# Minibinder substitutions against a Verrucomicrobiota 3'-5' exonuclease

The target was a 3'-5' exonuclease from Verrucomicrobiota, possibly a single domain of it.

Target sequence: MHGYGIVLDFEGSLHDGFREVGYIRIKNFEIIDAQEITVGSGCKVKILKSFLENRYDFFLSHQSNIEKNFIKKVMPYTSFSPSGKWEPWLDTKLIYKKLYPDLKKYDLKTLTETFLGLTSISENAALYCDQKKLGFHNSLFDAFCCYALTKRLSPKVNLQKFLNPTT

Starting binder: MSRLEKIKKEFEKLIEYYKDKGEEGEYKAASFAVFLDDLEENPDDEERFEKILKIYKRLFFKKK

Predicted complex (target, then binder):
Amino acid sequence: MHGYGIVLDFEGSLHDGFREVGYIRIKNFEIIDAQEITVGSGCKVKILKSFLENRYDFFLSHQSNIEKNFIKKVMPYTSFSPSGKWEPWLDTKLIYKKLYPDLKKYDLKTLTETFLGLTSISENAALYCDQKKLGFHNSLFDAFCCYALTKRLSPKVNLQKFLNPTT
Amino acid sequence: MSRLEKIKKEFEKLIEYYKDKGEEGEYKAASFAVFLDDLEENPDDEERFEKILKIYKRLFFKKK
């Protein structure tokens, strides 16, 4: 997969929106930068604009409808997107369901623990994450897991076929 | 022949078999090829390879 991508993970609730976002910007699946942002009393629109006001060839997350809904709750109009849309998306959950249809669970933790070495992920994530947030259910760490799960596929799997999954 | 070499040869046969069996076959072949890449990169991580190999044995042994 070539081009500019962004890996996203939001933490929060449907009622209150996101409290935390982690993102990893990539070019040709190599990391450009990564950041975790906690909302606190800040402005969610300003936070999202700080990294989404760029042109991306694709978005990547685990269960992409969740991330789409967090963005749409804050920025419901396409005028906030440079392309007029937040598209196209890769969804790690749907990719792994297609490649490995007989698994019992497809949550991010289960896939990461099954297919990746946690020590290697933790060491790489430590370059960017706060030491107290090196673990699952932290937005940037979870984004690194999603990135790693997809990067390992990229040399052999035609990821373009998984862009904008219909369901 | 070593265990890893035997696994590699088996997966190469499976890749060749599935690669022309339609879209689902192509997905299986791609996933087998990814596993071979993992083996070449980290050949000494036996615990991880046993976990992944267990999953792939379902794909072998449920054929009819």

All structures and binding outcomes here were predicted from modelled interfaces, not measured.

## E24->H/D37->A

In the binder's second helix, E24 formed a salt bridge with the target's K98, and D37 with its K156. Predicted affinity fell, so the starting design was kept. H24 made no lasting contact, A37 merely rested against K156, and binder A30 and V34 lost packing. Either substitution could have been responsible.

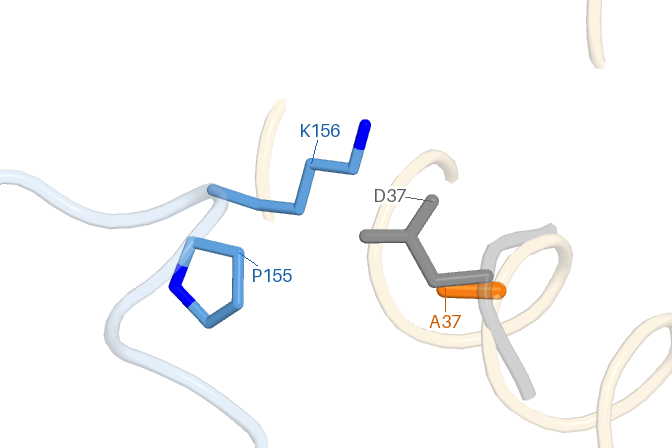
D37->A near target P155 and K156, with the old side chain gray, the new one orange and target residues blue. These views use one predicted model apiece and draw its polar contacts as dashes; some don't hold up in repeat predictions, and the text doesn't count them.

## S31->K/A33->I

In the same helix, S31 lay against the target's Y100 and A33 against its K156. This mutant was a far poorer predicted binder and could not be placed reliably on the target. Crowding by the larger side chains was one possible cause.

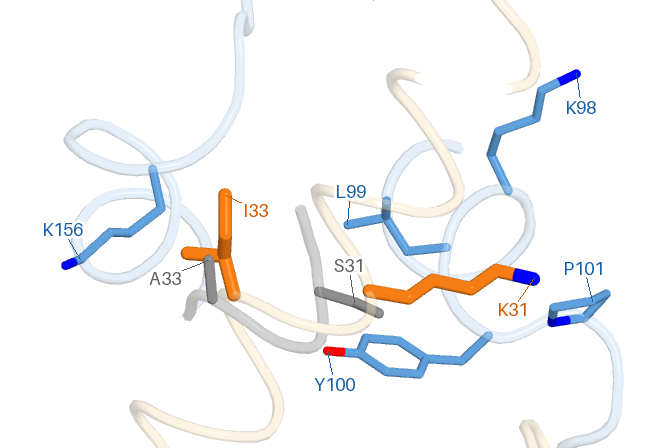
S31->K/A33->I with target K98, L99, Y100, P101 and K156.

## E24->K/A30->D

Binder E24 paired with the target's K98, while A30, further along helix 2, touched V157. Predicted affinity rose, making this the best design so far. D30 kept the V157 contact and added a salt bridge to target K161, and binder K51 and I55 gained packing on T114. K24 held no contact and binder D37 lost its bridge to K156, so the original charge pairs at 24 and 37 seemed dispensable.

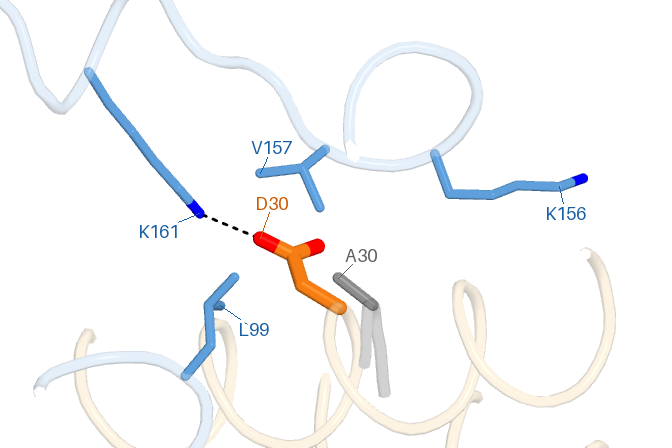
A30->D among target L99, K156, V157 and K161.

## D30->F/R48->Y

Binder D30 bridged to the target's K161. R48, in helix 3, hydrogen-bonded to the backbone of target F115 but sat near the like-charged R152. Predicted affinity held level, and neither substitution was kept. F30 spread over L99, V157, N158 and K161, while Y48 retained the hydrogen bond and packed against F115. Added packing may have offset the loss of D30's bridge.

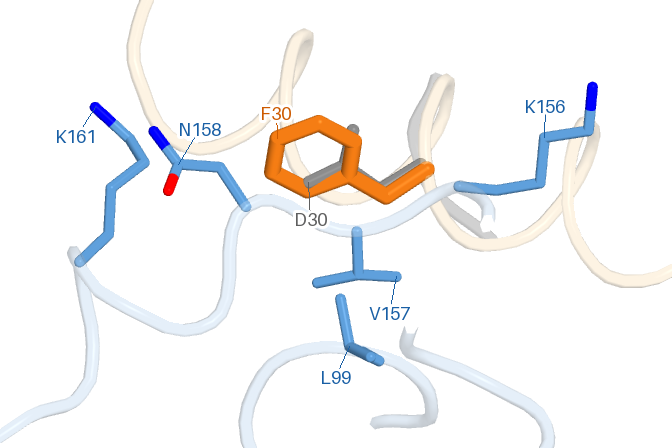
D30->F with target L99, K156, V157, N158 and K161.

## S31->A/D37->H

Binder S31 touched the target's Y100 and hydrogen-bonded to the L99 backbone, and D37 leaned on K156. The mutant was a better predicted binder and became the best design so far. A31 stayed against Y100 without the hydrogen bond, and H37 reached P155 as well as K156. A methyl group may have suited the nonpolar surface at Y100, and a ring the loop at P155, though their effects were not separated.

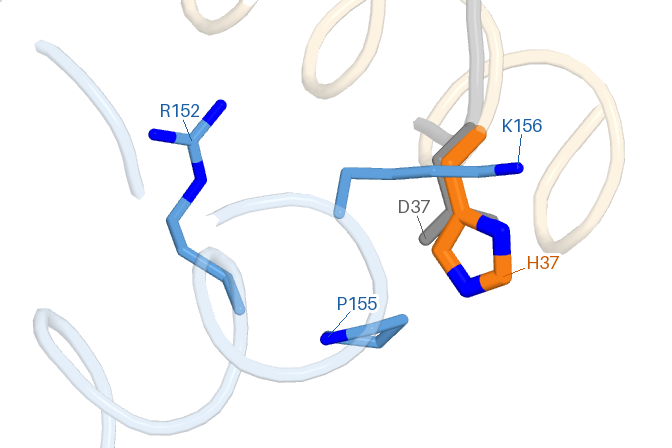
D37->H beside target R152, P155 and K156.

## D30->A/H37->D

These reversions replaced binder D30, paired with the target's K161, and H37, which covered P155 and K156. Predicted affinity dropped. A30 only grazed the target, and D37 formed a salt bridge with K156 but left P155. That bridge apparently did not make up for the lost contacts.

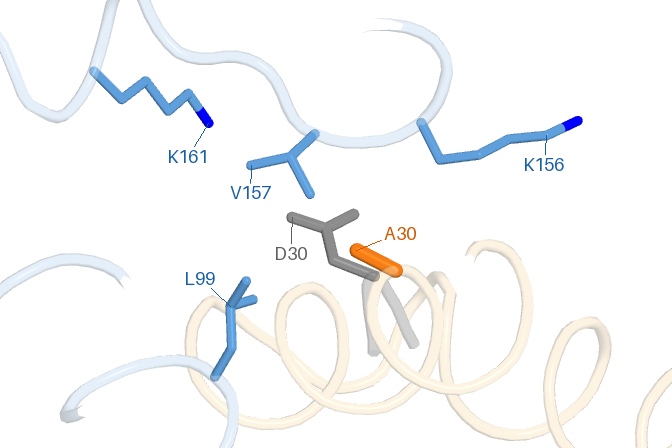
D30->A near target L99, K156, V157 and K161.

## R58->L/F60->L

Late in binder helix 3, R58 brushed the target's D102 and L103, and F60 lay against Y100. The result was a poorer predicted binder. Neither leucine held a contact. Losing the ring at Y100 or the positive charge near D102 might have mattered, but the contacts did not settle it.

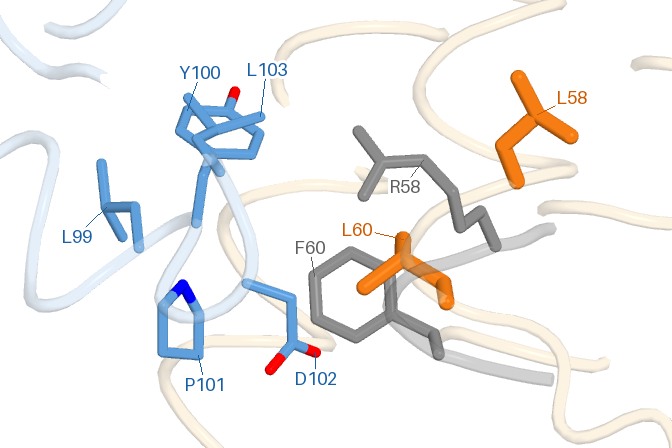
R58->L/F60->L by the target stretch from L99 to L103.

## F32->L/D38->E

In binder helix 2, F32 had no regular target contact, and D38 formed a salt bridge with the target's R152. Predicted affinity went up, and this mutant took over as the best design so far. E38 kept the bridge and also packed against R152, plausibly thanks to its extra methylene. Binder A31 gained contact with L99 and V34 with R152. L32 stayed off the target, though an indirect contribution remained possible.

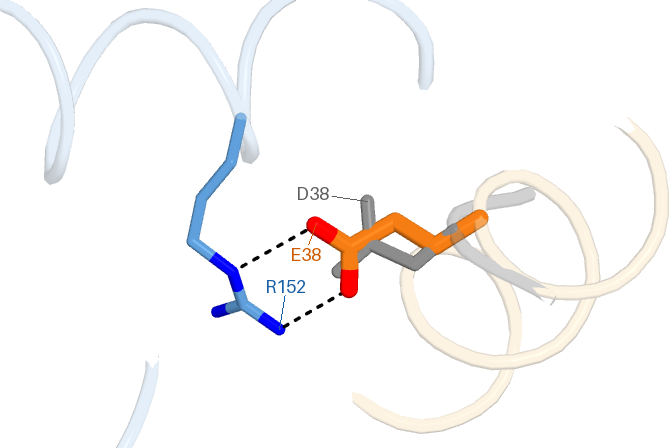
D38->E next to target R152.

## Y18->W/Y27->N

Binder Y18, in helix 1, did not engage the target, whereas Y27, in helix 2, nestled against its K98, L99 and F162. Predicted affinity was essentially unchanged, and the mutant was set aside. W18 also stayed clear. N27 touched L99 and hydrogen-bonded to K161, perhaps compensating for the missing ring.

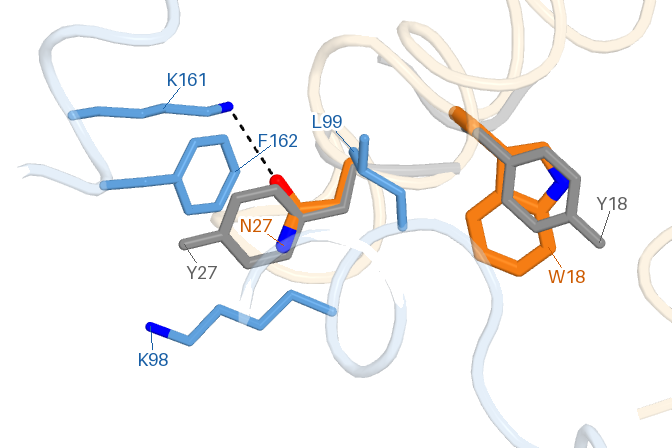
Y18->W/Y27->N with target K98, L99, K161 and F162.

## A31->P/I52->F

Binder A31 sat against the target's L99 and Y100, and I52, in helix 3, against F115. Predicted affinity fell sharply. Both new residues kept those partners, although binder E38 and F60 lost packing. Proline lacks the amide hydrogen a helix needs and may have strained helix 2, while F52 may have been too bulky.

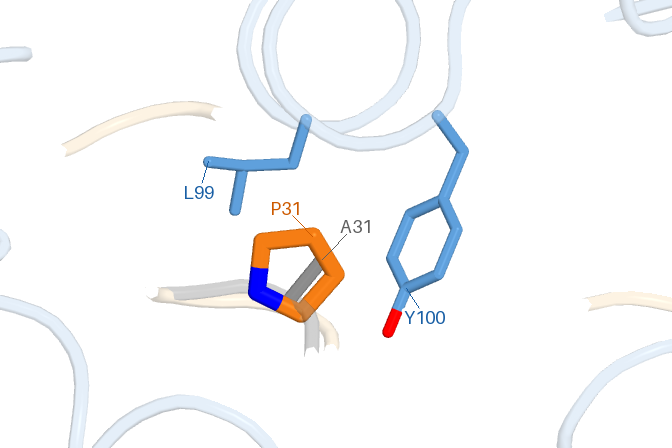
A31->P against target L99 and Y100.

## R48->K/F60->W

Binder R48 bonded to the target's F115 backbone and touched L116, and F60 met Y100. The mutant was neither a better nor a poorer predicted binder and was not kept. Both new side chains disengaged, but binder F35 picked up Y100 and F115, and K51 bonded to the L116 backbone. These neighbours may have made up the difference.

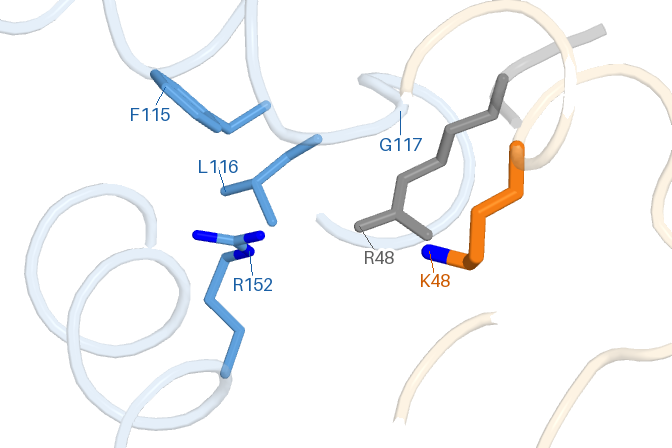
R48->K near target F115, L116, G117 and R152.

## V34->D/E38->Q

A helical turn apart, binder V34 packed against the target's R152 and L153, and E38 paired with R152. A much poorer predicted binder resulted. D34 took over the salt bridge and hydrogen-bonded to Y100, while Q38 bonded to the R152 backbone. Despite these bonds, partly burying a carboxylate against L153 was probably costly, and neutralizing position 38 may have added to the loss.

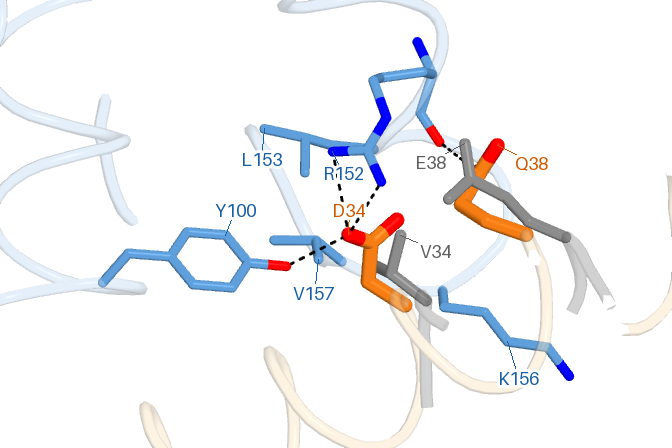
V34->D/E38->Q with target Y100, R152, L153, K156 and V157.

## E26->K/H37->D

Binder E26, early in helix 2, formed a salt bridge with the target's K161, and H37 covered P155 and K156. Predicted affinity declined. K26 scarcely reached K161, as expected of like charges, and D37 touched only K156. As with the earlier return to aspartate, the missing P155 contact may have contributed.

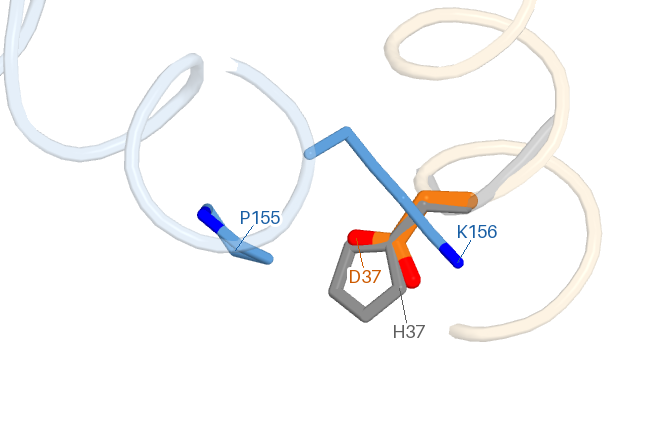
H37->D beside target P155 and K156.

## I55->V/F60->L

In binder helix 3, I55 rested on the target's T114 and F60 on Y100. Predicted affinity stayed about the same, so the best design so far stood. V55 shifted to F115, L60 lost contact, and binder F35 again met Y100 and F115. The ring at 60 thus looked expendable, hinting that the earlier R58->L/F60->L loss involved position 58.

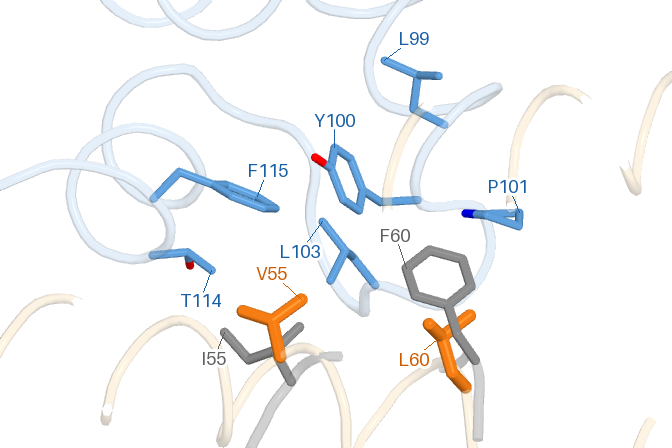
I55->V/F60->L with target L99, Y100, P101, L103, T114 and F115.

## R48->K/Y56->A

Binder R48 contacted the target's F115 and L116, and Y56, in helix 3, both packed against and hydrogen-bonded to Y100. This mutant was a comparable predicted binder and was not carried forward. Neither new residue held the target. Once more binder F35 engaged Y100 and F115 and K51 bonded to L116, possibly standing in for them.

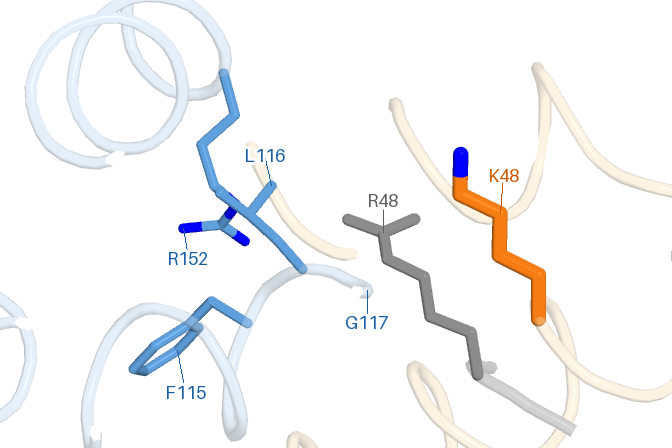
R48->K with target F115, L116, G117 and R152.

## K51->H/I52->H

Binder K51 hydrogen-bonded to the backbone of the target's E113, and its neighbour I52 touched F115. Predicted affinity was lower. H51 only skimmed L116 and H52 only skimmed F115, while binder R48 lost its backbone bond. Histidine probably matched neither lysine's reach nor isoleucine's nonpolar fit.

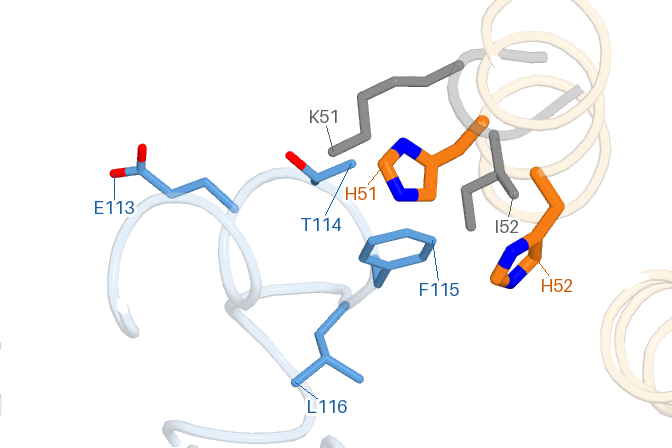
K51->H/I52->H along target E113, T114, F115 and L116.

## A31->Y/Y56->L

Binder A31 faced the target's L99 and Y100, and Y56 bonded to Y100 from helix 3. Predicted affinity dropped steeply, and no dependable bound arrangement emerged. Since alanine had been tolerated at 56, the likelier cause was a tyrosine too large for position 31, echoing the mutant with lysine there.

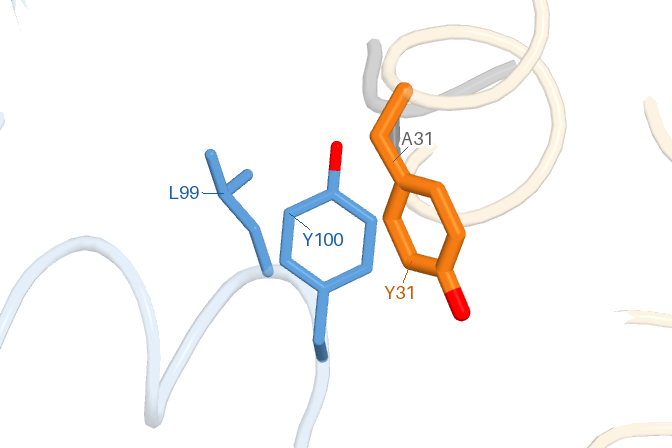
A31->Y with target L99 and Y100.

## V34->A/I52->P

Binder V34 contacted the target's R152 and L153, and I52 its F115. The mutant was a poorer predicted binder. A34 reached only L153. P52 still touched F115, but binder R48 and K51 lost their bonds to the target backbone, suggesting that proline distorted helix 3. Reduced packing at 34 could also have contributed.

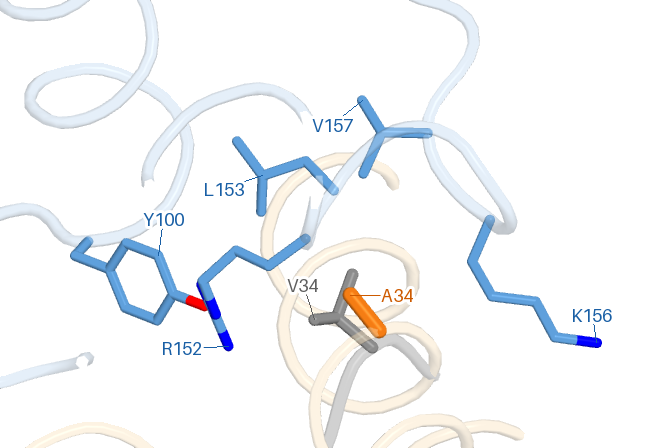
V34->A among target Y100, R152, L153, K156 and V157.

## A33->R/R48->Y

Binder A33 lay against the target's K156, and R48 against F115 and L116. Predicted affinity fell. R33 stayed on K156, Y48 made only glancing contact, and binder I52 and Y56 lost their hold on F115 and Y100. Placing arginine beside a lysine may have hurt, but Y48, less engaged than in its earlier mutant, could not be excluded.

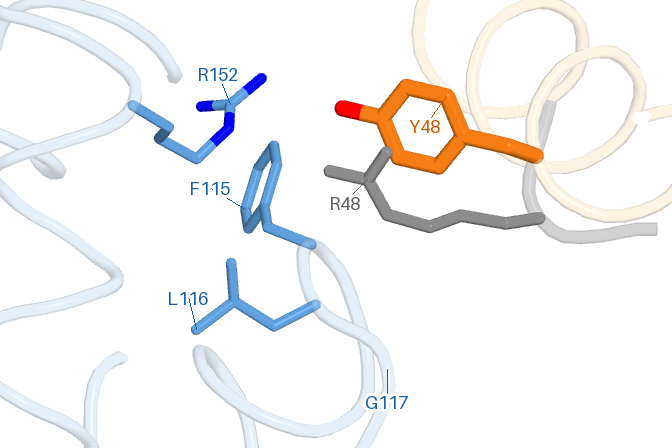
R48->Y near target F115, L116, G117 and R152.

## Final design

The best design overall carried E24->K/A30->D/S31->A/F32->L/D37->H/D38->E. It was a far better predicted binder than the start, with a confidently modelled interface.

Final binder: MSRLEKIKKEFEKLIEYYKDKGEKGEYKADALAVFLHELEENPDDEERFEKILKIYKRLFFKKK

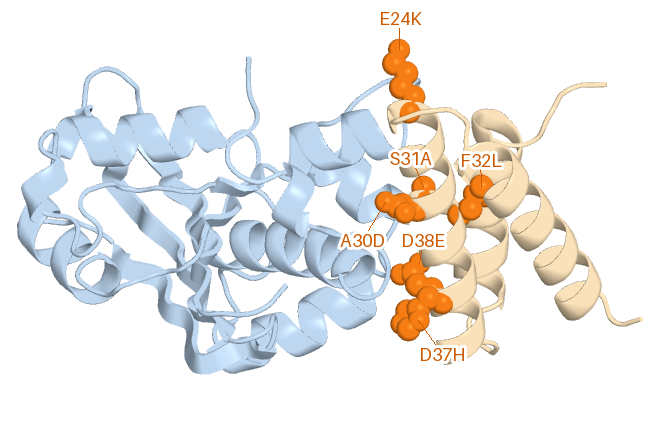
The final complex, with the target pale blue, the binder pale orange and side chains that differ from the start as orange spheres.

## What the target wants from a binder

Binder helices 2 and 3 carried the interface. Because substitutions came in pairs, preferences at single positions remain inferences.

On helix 2, the predictions favored alanine at 31 against the target's L99 and Y100, valine at 34 against R152 and L153, and histidine at 37 over P155 and K156. They also favored acids near the target's basic residues: E26 and D30 toward K161, and E38 at R152. Phenylalanine was a tolerable alternative at 30.

On helix 3, they favored isoleucine at 52 against target F115, lysine at 51 reaching the E113 backbone, and possibly arginine at 58 near D102. Binder positions 27, 48, 55, 56 and 60 touched the target, but each accepted a substitution with little predicted change.

The predictions argued against large side chains at 31, anything tested other than alanine at 33, an acid or a smaller residue at 34, positive charge at 26, and proline within either helix.